# Antibody replacements at the surface of a DUF5666 protein

The target is a DUF5666 domain-containing protein from a Solirubrobacterales bacterium, possibly one domain of a longer chain.

Target sequence: MKRIAALAATATVLAIPAAAQANTIDQEGFIAGDKSATVRLRVKVTNGEAKKIGGFRVKNVEANCGKKVIRIQLTALVPVKVESDGGFKVRLPDGDGGVLRISGNVEDSGHSTVGSLKTNDFKAGDMTCMVSKQRFTTASN

Starting antibody Fv: VH: QVQLVQSGAEVKKPGSSVKVSCKASGYTFNAYNIHWVRQAPGQGLEWMGWIFIFEGYTQYNEKFKGRVTITADKSTSTAYMELSSLRSEDTAVYYCAREGLYRNYWGQGTTVTVSS VL: DIQMTQSPSSLSASVGDRVTITCKASQNINKWLAWYQQKPGKAPKSLISSANKLQSGVPSRFSGSGSGTDFTLTISSLQPEDFATYFCQQDLIASWTFGQGTKVEIK

The two are predicted to dock like this:
């Protein structure tokens, strides 16, 4: 399995005294239509409102490499802001011309997420690959 | 609790179209996918297609390609399946099913009878 | 396409009998196999998901086992309400496929 590692600009969550705890909710699920490809992520919730999303780990997702299709891992670990309507966007360059994009909506006060991910062309060893738009749903247990 | 309530039975002539509705409640509608499955009398279950509601993305069973359209209305939490150019072999009970991460939930079914 | 083959197509059994139904997938579907019970004129009822996860409200006499390509539904002591048709389903990929069904009848 081949992996793109990308970094985005840092987002900082300020800690608040004990009565206003920032809770982290782990979610897991699948690429829509293919349960062999898994998605994990984390949502940071303050007072019942989703504030940050990150810790993405996408395993066994299809990548098109010319005439070959391979299965790879993608990660996007740096949290990004969740907007008041639940929307989020992640843009993560890999430093070698590839860009991972993840976007979607956090629902159910941080307990579910629906979204999509894709890349432009990126290098995987001696191959040039891309992940066409993949859709996902995750939820907390 | 998750609930899917489908529209009532329909009797149709060959060559016409039918549109079955599936009203969802008890969950965040656009966060889950809806499948459509049918069952002809005395037969097994046959997958027709699905919709990723958040984006309106659909895939269809190639058998029905060109005749089936699956849509959703987020404002009413309702999914639809339209089957056109009906034939007598399209006589069946049509089910919507919500795909869950660990289980699926089914509507009660809608009987569509295609007869001259 | 992933083909699902159930065995047997039908069986006759008495109340109290142990009933075993098998389902074979044409390729590895890991644990992504569901079992349903269906009575005439009714929608399928979820019994088992993920090969062996008993659904809420389903009696403990129902159990599922298997992974990969070979799966089994077991009813340990058949009850009168268990006379029905049972289907397996792969939900590994969105193009769902179903076994042809197993009708369990009164002997």
């Amino acid at each position: 399995m081949k992996r793109i590692a990308a970094l985005a600009a840092t987002a900082t969550v300020l800690a608040i005294p004990a009565a206003a705890q920032a809770n982290t909710i782990d979610q897991e699920g699948f690429i829509a239509g293919d349960k062999s490809a898994t998605v994990r992520l984390r949502v940071k919730v303050t007072n019942g409102e989703a504030k940050k999303i990150g810790g993405f780990r996408v395993k066994n997702v299809e990548a098109n490499c010319g005439k070959k299709v391979i299965r790879i891992q993608l990660t996007a670990l740096v949290p990004v802001k969740v907007e008041s309507d639940g929307g989020f966007k992640v843009r993560l360059p890999d430093g070698d011309g590839g860009v991972l994009r993840i976007s979607g909506n956090v629902e159910d006060s941080g307990h579910s997420t629906v979204g999509s991910l894709k890349t432009n062309d990126f290098k995987a060893g001696d191959m040039t690959c891309m992940v066409s738009k993949q859709r996902f749903t995750t939820a907390s247990n | 609790q998750v609930q899917l309530v489908q529209s009532g039975a329909e009797v149709k002539k060959p060559g016409s179209s039918v549109k079955v509705s599936c009203k969802a409640s008890g969950y965040t509608f656009n966060a889950y996918n809806i499948h459509w499955v049918r069952q002809a009398p005395g037969q097994g279950l046959e997958w027709m297609g699905w919709i990723f509601i958040f984006e309106g993305y659909t895939q269809y069973n190639e058998k029905f390609k060109g005749r089936v359209t699956i849509t959703a209305d987020k404002s009413t939490s309702t999914a639809y399946m339209e089957l056109s150019s009906l034939r007598s072999e399209d006589t069946a009970v049509y089910y919507c099913a919500r795909e869950g991460l660990y289980r699926n939930y089914w509507g009660q079914g809608t009987t569509v009878t295609v007869s001259s | 396409d992933i083909q699902m083959t159930q065995s047997p197509s039908s069986l006759s059994a008495s109340v109290g009998d142990r009933v075993t139904i098998t389902c074979k997938a044409s390729q590895n579907i890991n644990k992504w196999l569901a079992w349903y019970q269906q009575k005439p004129g009714k929608a399928p009822k979820s019994l088992i998901s993920s090969a062996n996860k008993l659904q809420s409200g389903v009696p403990s006499r129902f159990s599922g086992s298997g992974s990969g390509t070979d799966f089994t539904l077991t009813i340990s002591s058949l009850q009168p309400e268990d006379f029905a048709t049972y289907f397996c389903q792969q939900d590994l990929i969105a193009s769902w496929t179903f076994g042809q069904g197993t009708k369990v009848e009164i002997k």

The site combines strand residues, including Phe30, Val114 and Arg135 to Ala139, with loop residues, including Ala32 to Ser36 and Lys133. Antibody residues carry H: (heavy) or L: (light), target residues have no prefix, and numbering is sequential along each chain. All structures and outcomes are computed predictions, not measurements. Each step is compared with the parent, the best design so far, which changes only where stated.

## H:Glu55Leu and L:Ile93Leu

This pair is predicted to destabilize the complex severely. In the parent, H:Glu55 in CDR-H2 forms salt bridges with Lys133 and Arg135, while L:Ile93 in CDR-L3 grazes Gly33 and Asp34. The variant adopts a different pose, with H:Leu55 against target Leu92 and Asp94, and L:Leu93 against Arg42. Losing the acid may release an anchor for the original pose.

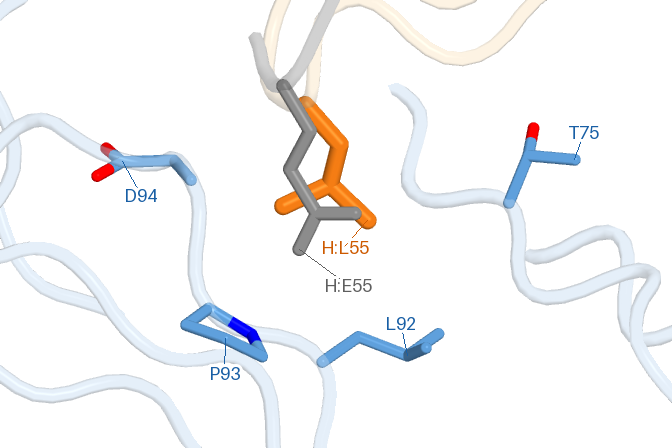
H:Glu55Leu near target Leu92 and Asp94, with the parent laid onto the new pose, the old side chain gray, the new one orange and the target blue. In every panel, a dashed line is a polar contact in that particular model; the discussion ignores those that don't recur across predictions.

## H:Phe54Met and H:Tyr57Lys

With these CDR-H2 replacements, the antibody is expected to be a much weaker binder. H:Phe54 covers Gly104, Asn105 and Val114, and H:Tyr57 lies against Arg135. The variant has no reliable pose. Methionine lacks the flat ring and lysine could repel Arg135, so either may contribute.

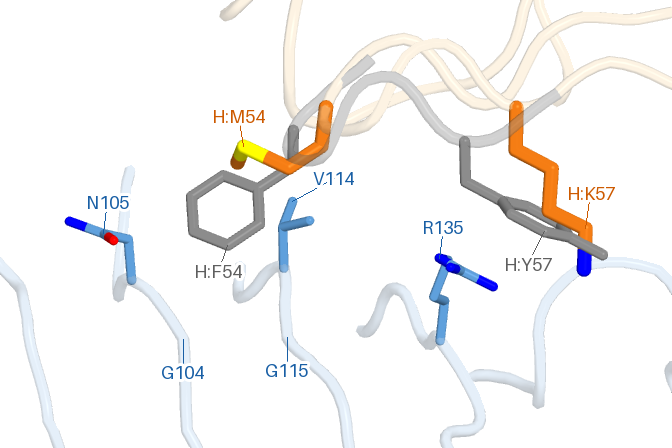
H:Phe54Met and H:Tyr57Lys with Gly104, Asn105, Val114 and Arg135.

## L:Asp91Leu and L:Leu92Asn

A weaker binder is expected from this CDR-L3 pair. The salt bridge from L:Asp91 to Lys35 gives way to a marginal leucine contact. L:Asn92 keeps the backbone hydrogen bond to Lys35 but loses the packing on Lys35 and Ser36. The two losses cannot be weighed separately.

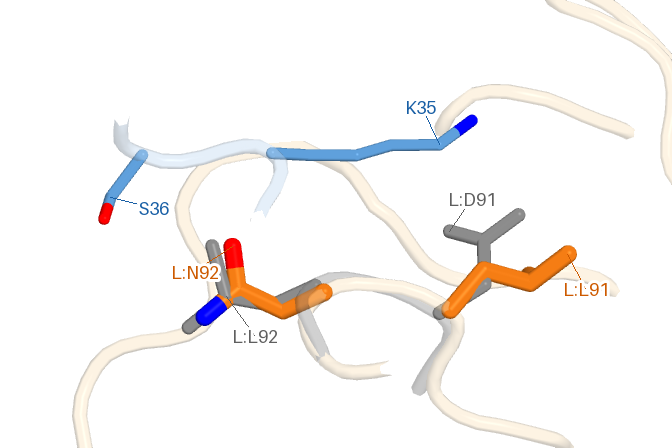
L:Asp91Leu and L:Leu92Asn beside Lys35 and Ser36.

## L:Leu92Tyr and L:Ala94Pro

These replacements are predicted to destabilize the complex greatly. In the parent, L:Leu92 and L:Ala94 form backbone-to-backbone hydrogen bonds with Lys35 and Gly33, respectively. The variant cannot be placed with confidence. Proline has no amide hydrogen and restricts the backbone, which may upset this pairing, and tyrosine may be too bulky.

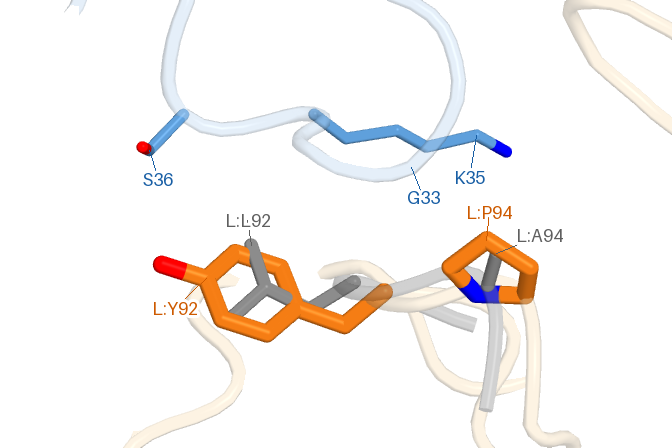
L:Leu92Tyr and L:Ala94Pro with Gly33, Lys35 and Ser36.

## H:Phe52His and H:Tyr57His

The double histidine variant is expected to be a far weaker binder. H:Phe52 in CDR-H2 normally contacts Ala32, Val114, Arg135 and Phe136, while H:Tyr57 also leans on Arg135. No dependable pose emerges, perhaps because smaller, more polar rings cover this surface poorly.

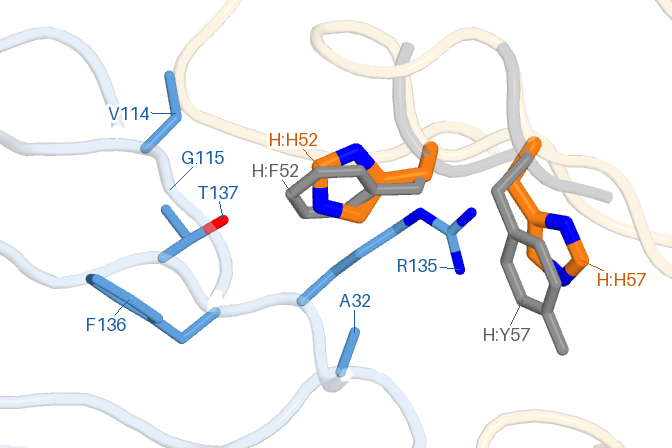
H:Phe52His and H:Tyr57His with Ala32, Val114, Arg135 and Phe136.

## H:Ala31Tyr and H:Tyr57Gln

A large destabilization is predicted for this combination. H:Ala31 in CDR-H1 lightly brushes Glu107, Ser112, Val114 and Thr137, and the variant's pose is uncertain. Tyrosine may overfill that space, while glutamine removes the H:Tyr57 ring from Arg135.

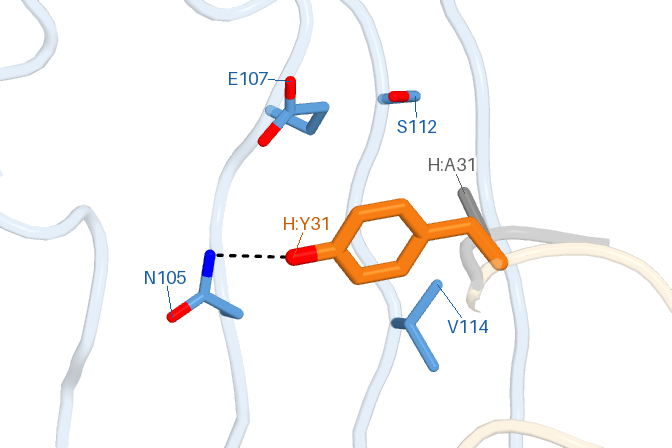
H:Ala31Tyr near Asn105, Glu107, Ser112 and Val114.

## H:Glu55Asp and L:Ile93Lys

Together, these replacements are predicted to stabilize the complex greatly. The shorter H:Asp55 keeps both salt bridges, to Lys133 and Arg135. L:Lys93 turns a marginal contact into a salt bridge with Asp34, despite the like charge of nearby Arg71. Elsewhere, H:Asn30 gains a hydrogen bond to Glu107 and H:Phe52 reaches Thr137. The new charge pair and a better seated heavy chain may both help. This variant becomes the parent.

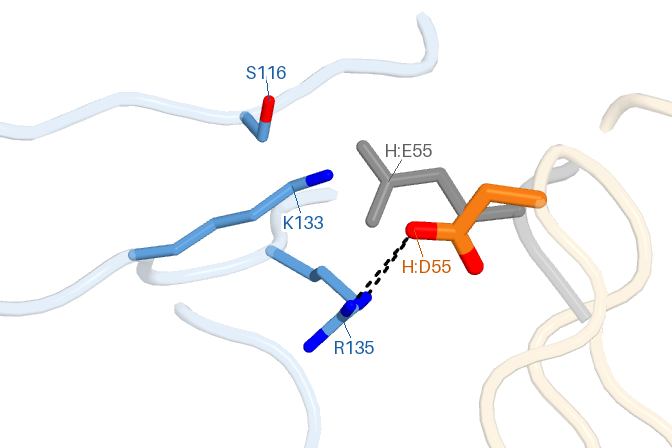
H:Glu55Asp with Ser116, Lys133 and Arg135.

## H:Phe52Leu and H:Asp55Trp

This variant is expected to be a much weaker binder than the new parent. H:Leu52 retains only Arg135 from the broad phenylalanine footprint. H:Trp55 rests on Gly115, Ser116 and Arg135 but forms no salt bridges. Heavy chain contacts with Glu107 and Gly104 also disappear, suggesting that added bulk cannot make up for the lost ring and charge.

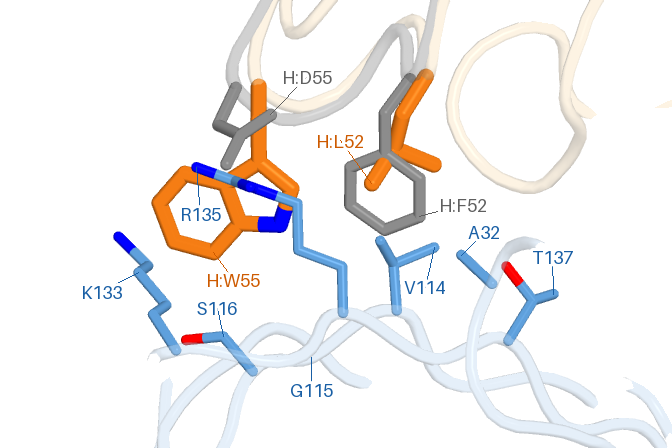
H:Phe52Leu and H:Asp55Trp with Ala32, Val114, Gly115, Ser116, Lys133 and Arg135.

## H:Phe54Tyr and H:Asp55Glu

Both replacements are conservative, yet the pair is predicted to destabilize the complex. H:Tyr54 covers the same residues as phenylalanine, and H:Glu55 keeps both salt bridges while adding a hydrogen bond to Ser116. However, H:Asn30 loses its bond to Glu107 and H:Phe52 leaves Thr137. The larger side chains may shift the heavy chain loops slightly.

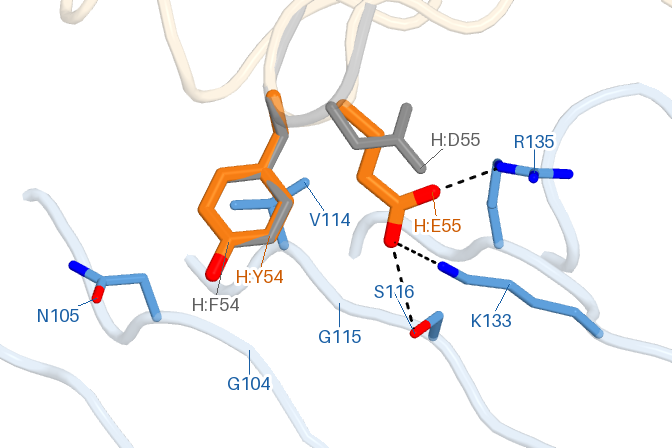
H:Phe54Tyr and H:Asp55Glu with Gly104, Asn105, Val114, Ser116, Lys133 and Arg135.

## H:Phe52Trp and L:Asp91Tyr

Predicted stability is essentially unchanged, and the parent is retained. H:Trp52 keeps the phenylalanine contacts except Thr137, which H:Ala31 and H:Tyr32 now engage. L:Tyr91 trades the Lys35 salt bridge for packing, while H:Glu99 takes over the charge pairing. H:Asn30 loses its bond to Glu107. These gains and losses appear to cancel.

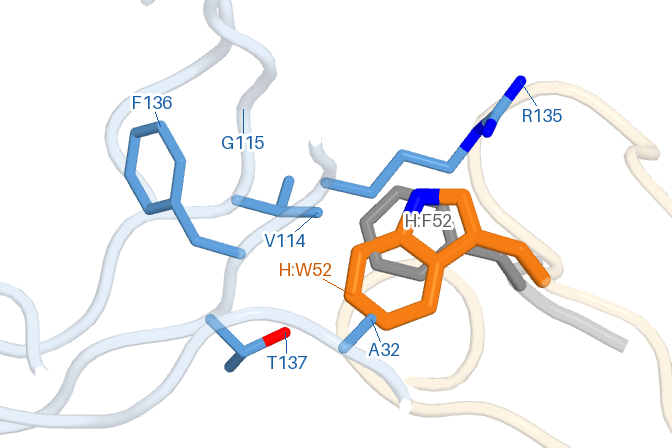
H:Phe52Trp with Ala32, Val114, Arg135, Phe136 and Thr137.

## H:Asp55Glu and L:Asn30Lys

The resulting antibody is expected to be a weaker binder. Neither L:Asn30 in CDR-L1 nor its replacement touches the target consistently. H:Glu55 preserves the salt bridges, but the bond from H:Asn30 to Glu107 is again lost. This recurrence suggests that the shorter acid positions the heavy chain better, although an indirect effect of the lysine remains possible.

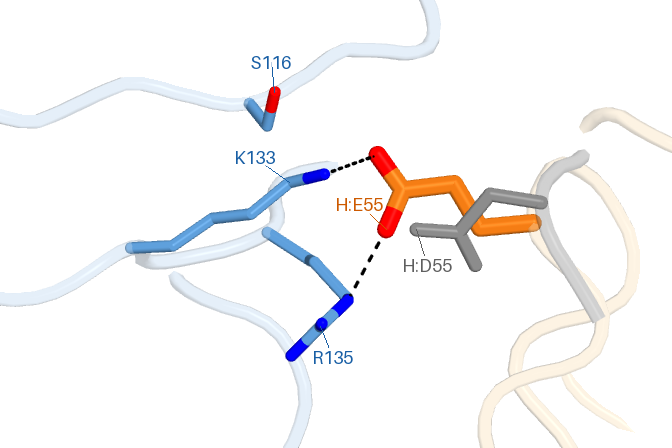
H:Asp55Glu beside Ser116, Lys133 and Arg135.

## H:Phe54Tyr and L:Ala94Thr

Destabilization is predicted for this pair. H:Tyr54 still covers Gly104, Asn105 and Val114, and L:Thr94 retains the packing and backbone bond with Gly33. The contacts do not explain the result, though both variants containing H:Tyr54 fall below the parent.

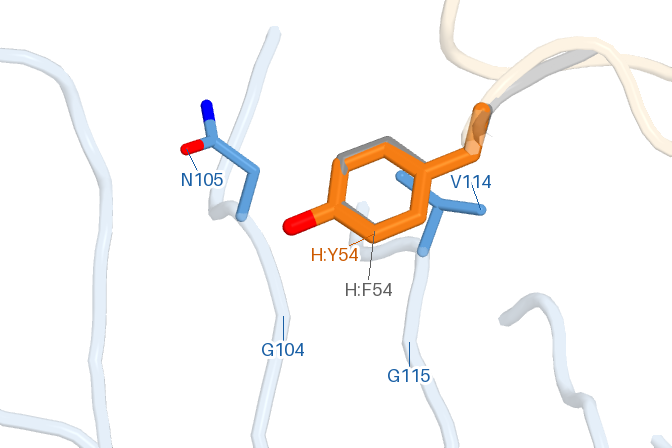
H:Phe54Tyr with Gly104, Asn105, Val114 and Gly115.

## H:Phe54Asp and H:Asp55Ser

A far weaker binder is expected here. The replacements remove both the ring over Val114 and the acid paired with Lys133 and Arg135, leaving no trustworthy pose. An aspartate one position earlier appears unable to compensate, plausibly because it would face an uncharged patch.

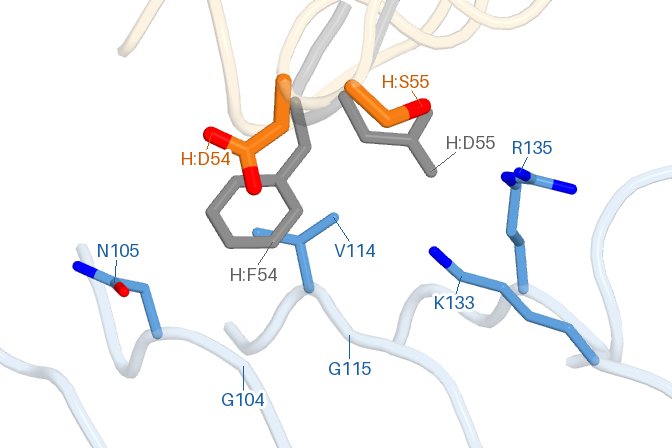
H:Phe54Asp and H:Asp55Ser laid onto the parent's pose, with Gly104, Asn105, Val114, Lys133 and Arg135.

## H:Phe54Gln and L:Leu92Val

This combination is predicted to destabilize the complex. H:Gln54 touches Val114 but no longer Gly104 or Asn105. The shorter L:Val92 keeps its packing and backbone bond with Lys35 but misses Ser36, and H:Thr28 loses its packing on Glu107. Reduced coverage by both chains is a likely cause.

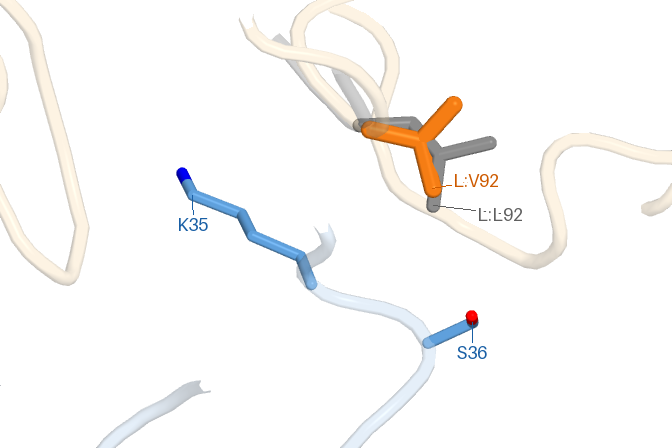
L:Leu92Val beside Lys35 and Ser36.

## L:Leu92Tyr and L:Lys93Pro

The model predicts a severely destabilized complex. The parent holds Lys35 and Ser36 through L:Leu92 and Asp34 through L:Lys93, whereas the variant has no well-defined pose. Proline removes the salt bridge and may distort CDR-L3. Both L:Tyr92 variants contain a proline, so the tyrosine's own effect is unresolved.

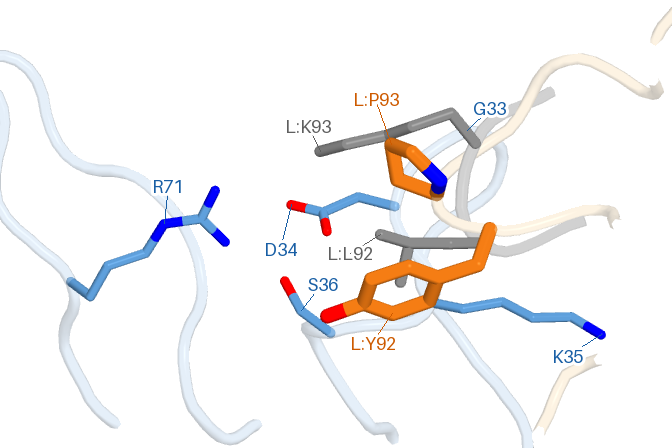
L:Leu92Tyr and L:Lys93Pro with Asp34, Lys35, Ser36 and Arg71.

## H:Leu101His and L:Asp91Thr

With this pair, the antibody is expected to be a stronger binder. H:Leu101 in CDR-H3 packs against Phe30 and Ala139. Histidine keeps those contacts, adds Thr137 and Thr138, and hydrogen bonds to Thr137, including its backbone. Its own backbone also bonds to Lys35. L:Thr91 gives up the Lys35 salt bridge and only skims that residue. A ring that both packs and hydrogen bonds seems to suit this threonine-rich strand, and may outweigh the lost charge pair. This variant becomes the parent.

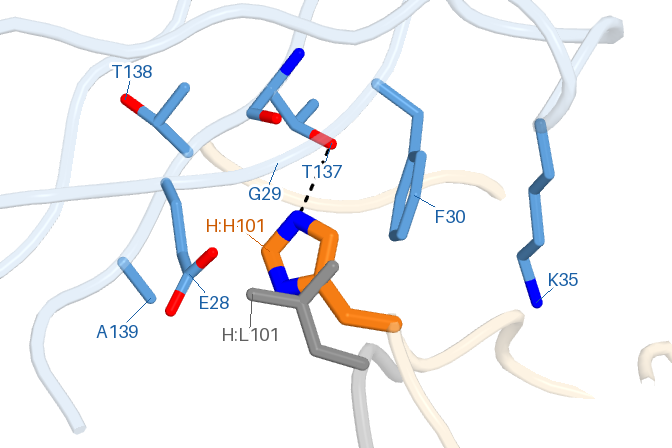
H:Leu101His with Phe30, Lys35, Thr137, Thr138 and Ala139.

## H:Asn30Thr and H:Ala31Val

These CDR-H1 replacements are predicted to stabilize the complex, and both are kept. H:Thr30, like the asparagine in this parent, only grazes Glu107 and Val114. H:Val31 turns light contacts into packing on Glu107 and Ser112, and its backbone bonds to Thr137. H:Tyr32 also settles against Thr137, while H:Phe52 leaves it and H:His101 loses one Thr137 bond and its Ala139 contact. Valine may fill space that alanine leaves open, although its effect is not isolated.

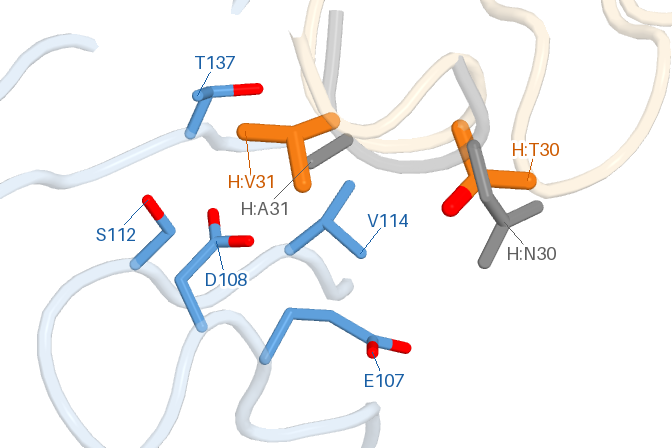
H:Asn30Thr and H:Ala31Val with Glu107, Ser112, Val114 and Thr137.

## The best design

The best design carries H:Asn30Thr, H:Ala31Val, H:Glu55Asp, H:Leu101His, L:Asp91Thr and L:Ile93Lys. It has a confidently modelled interface and is expected to be a much stronger binder than the starting antibody.

Final sequence: VH: QVQLVQSGAEVKKPGSSVKVSCKASGYTFTVYNIHWVRQAPGQGLEWMGWIFIFDGYTQYNEKFKGRVTITADKSTSTAYMELSSLRSEDTAVYYCAREGHYRNYWGQGTTVTVSS VL: DIQMTQSPSSLSASVGDRVTITCKASQNINKWLAWYQQKPGKAPKSLISSANKLQSGVPSRFSGSGSGTDFTLTISSLQPEDFATYFCQQTLKASWTFGQGTKVEIK

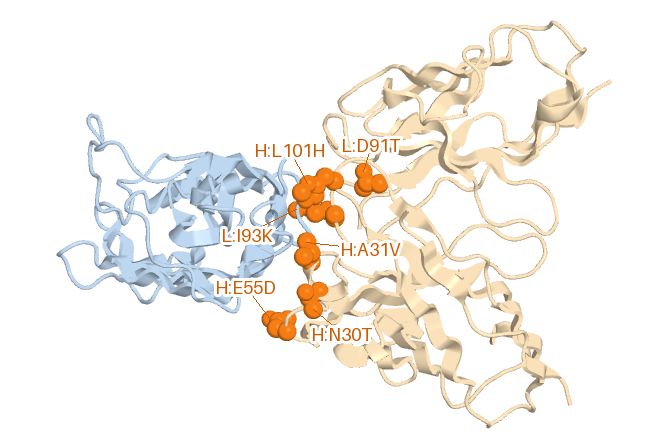
The whole final complex, with the target pale blue, the antibody pale orange and side chains that differ from the start as orange spheres.

## What the target wants from a binder

Every replacement is tested with a partner, so preferences at single positions are inferences. In CDR-H2, the predictions favor aromatic rings over Val114, Arg135 and their neighbors: phenylalanine or possibly tryptophan at H:52, phenylalanine at H:54 and tyrosine at H:57. They also favor an acid at H:55, preferably aspartate, facing Lys133 and Arg135.

Around Thr137, the favored residues combine packing with hydrogen bonds: histidine at H:101 and a compact valine at H:31, alongside H:Thr30. Along the Gly33 to Ser36 loop, the predictions favor leucine at L:92, lysine at L:93 to meet Asp34, and alanine at L:94, with the backbone bonds intact. The salt bridge from L:91 appears dispensable when other contacts hold Lys35.

The predictions disfavor removing the H:55 charge, replacing the CDR-H2 rings with smaller or more polar side chains, and placing proline at L:93 or L:94. Tyrosine at H:31, H:54 or L:92 also appears only in variants expected to be weaker binders.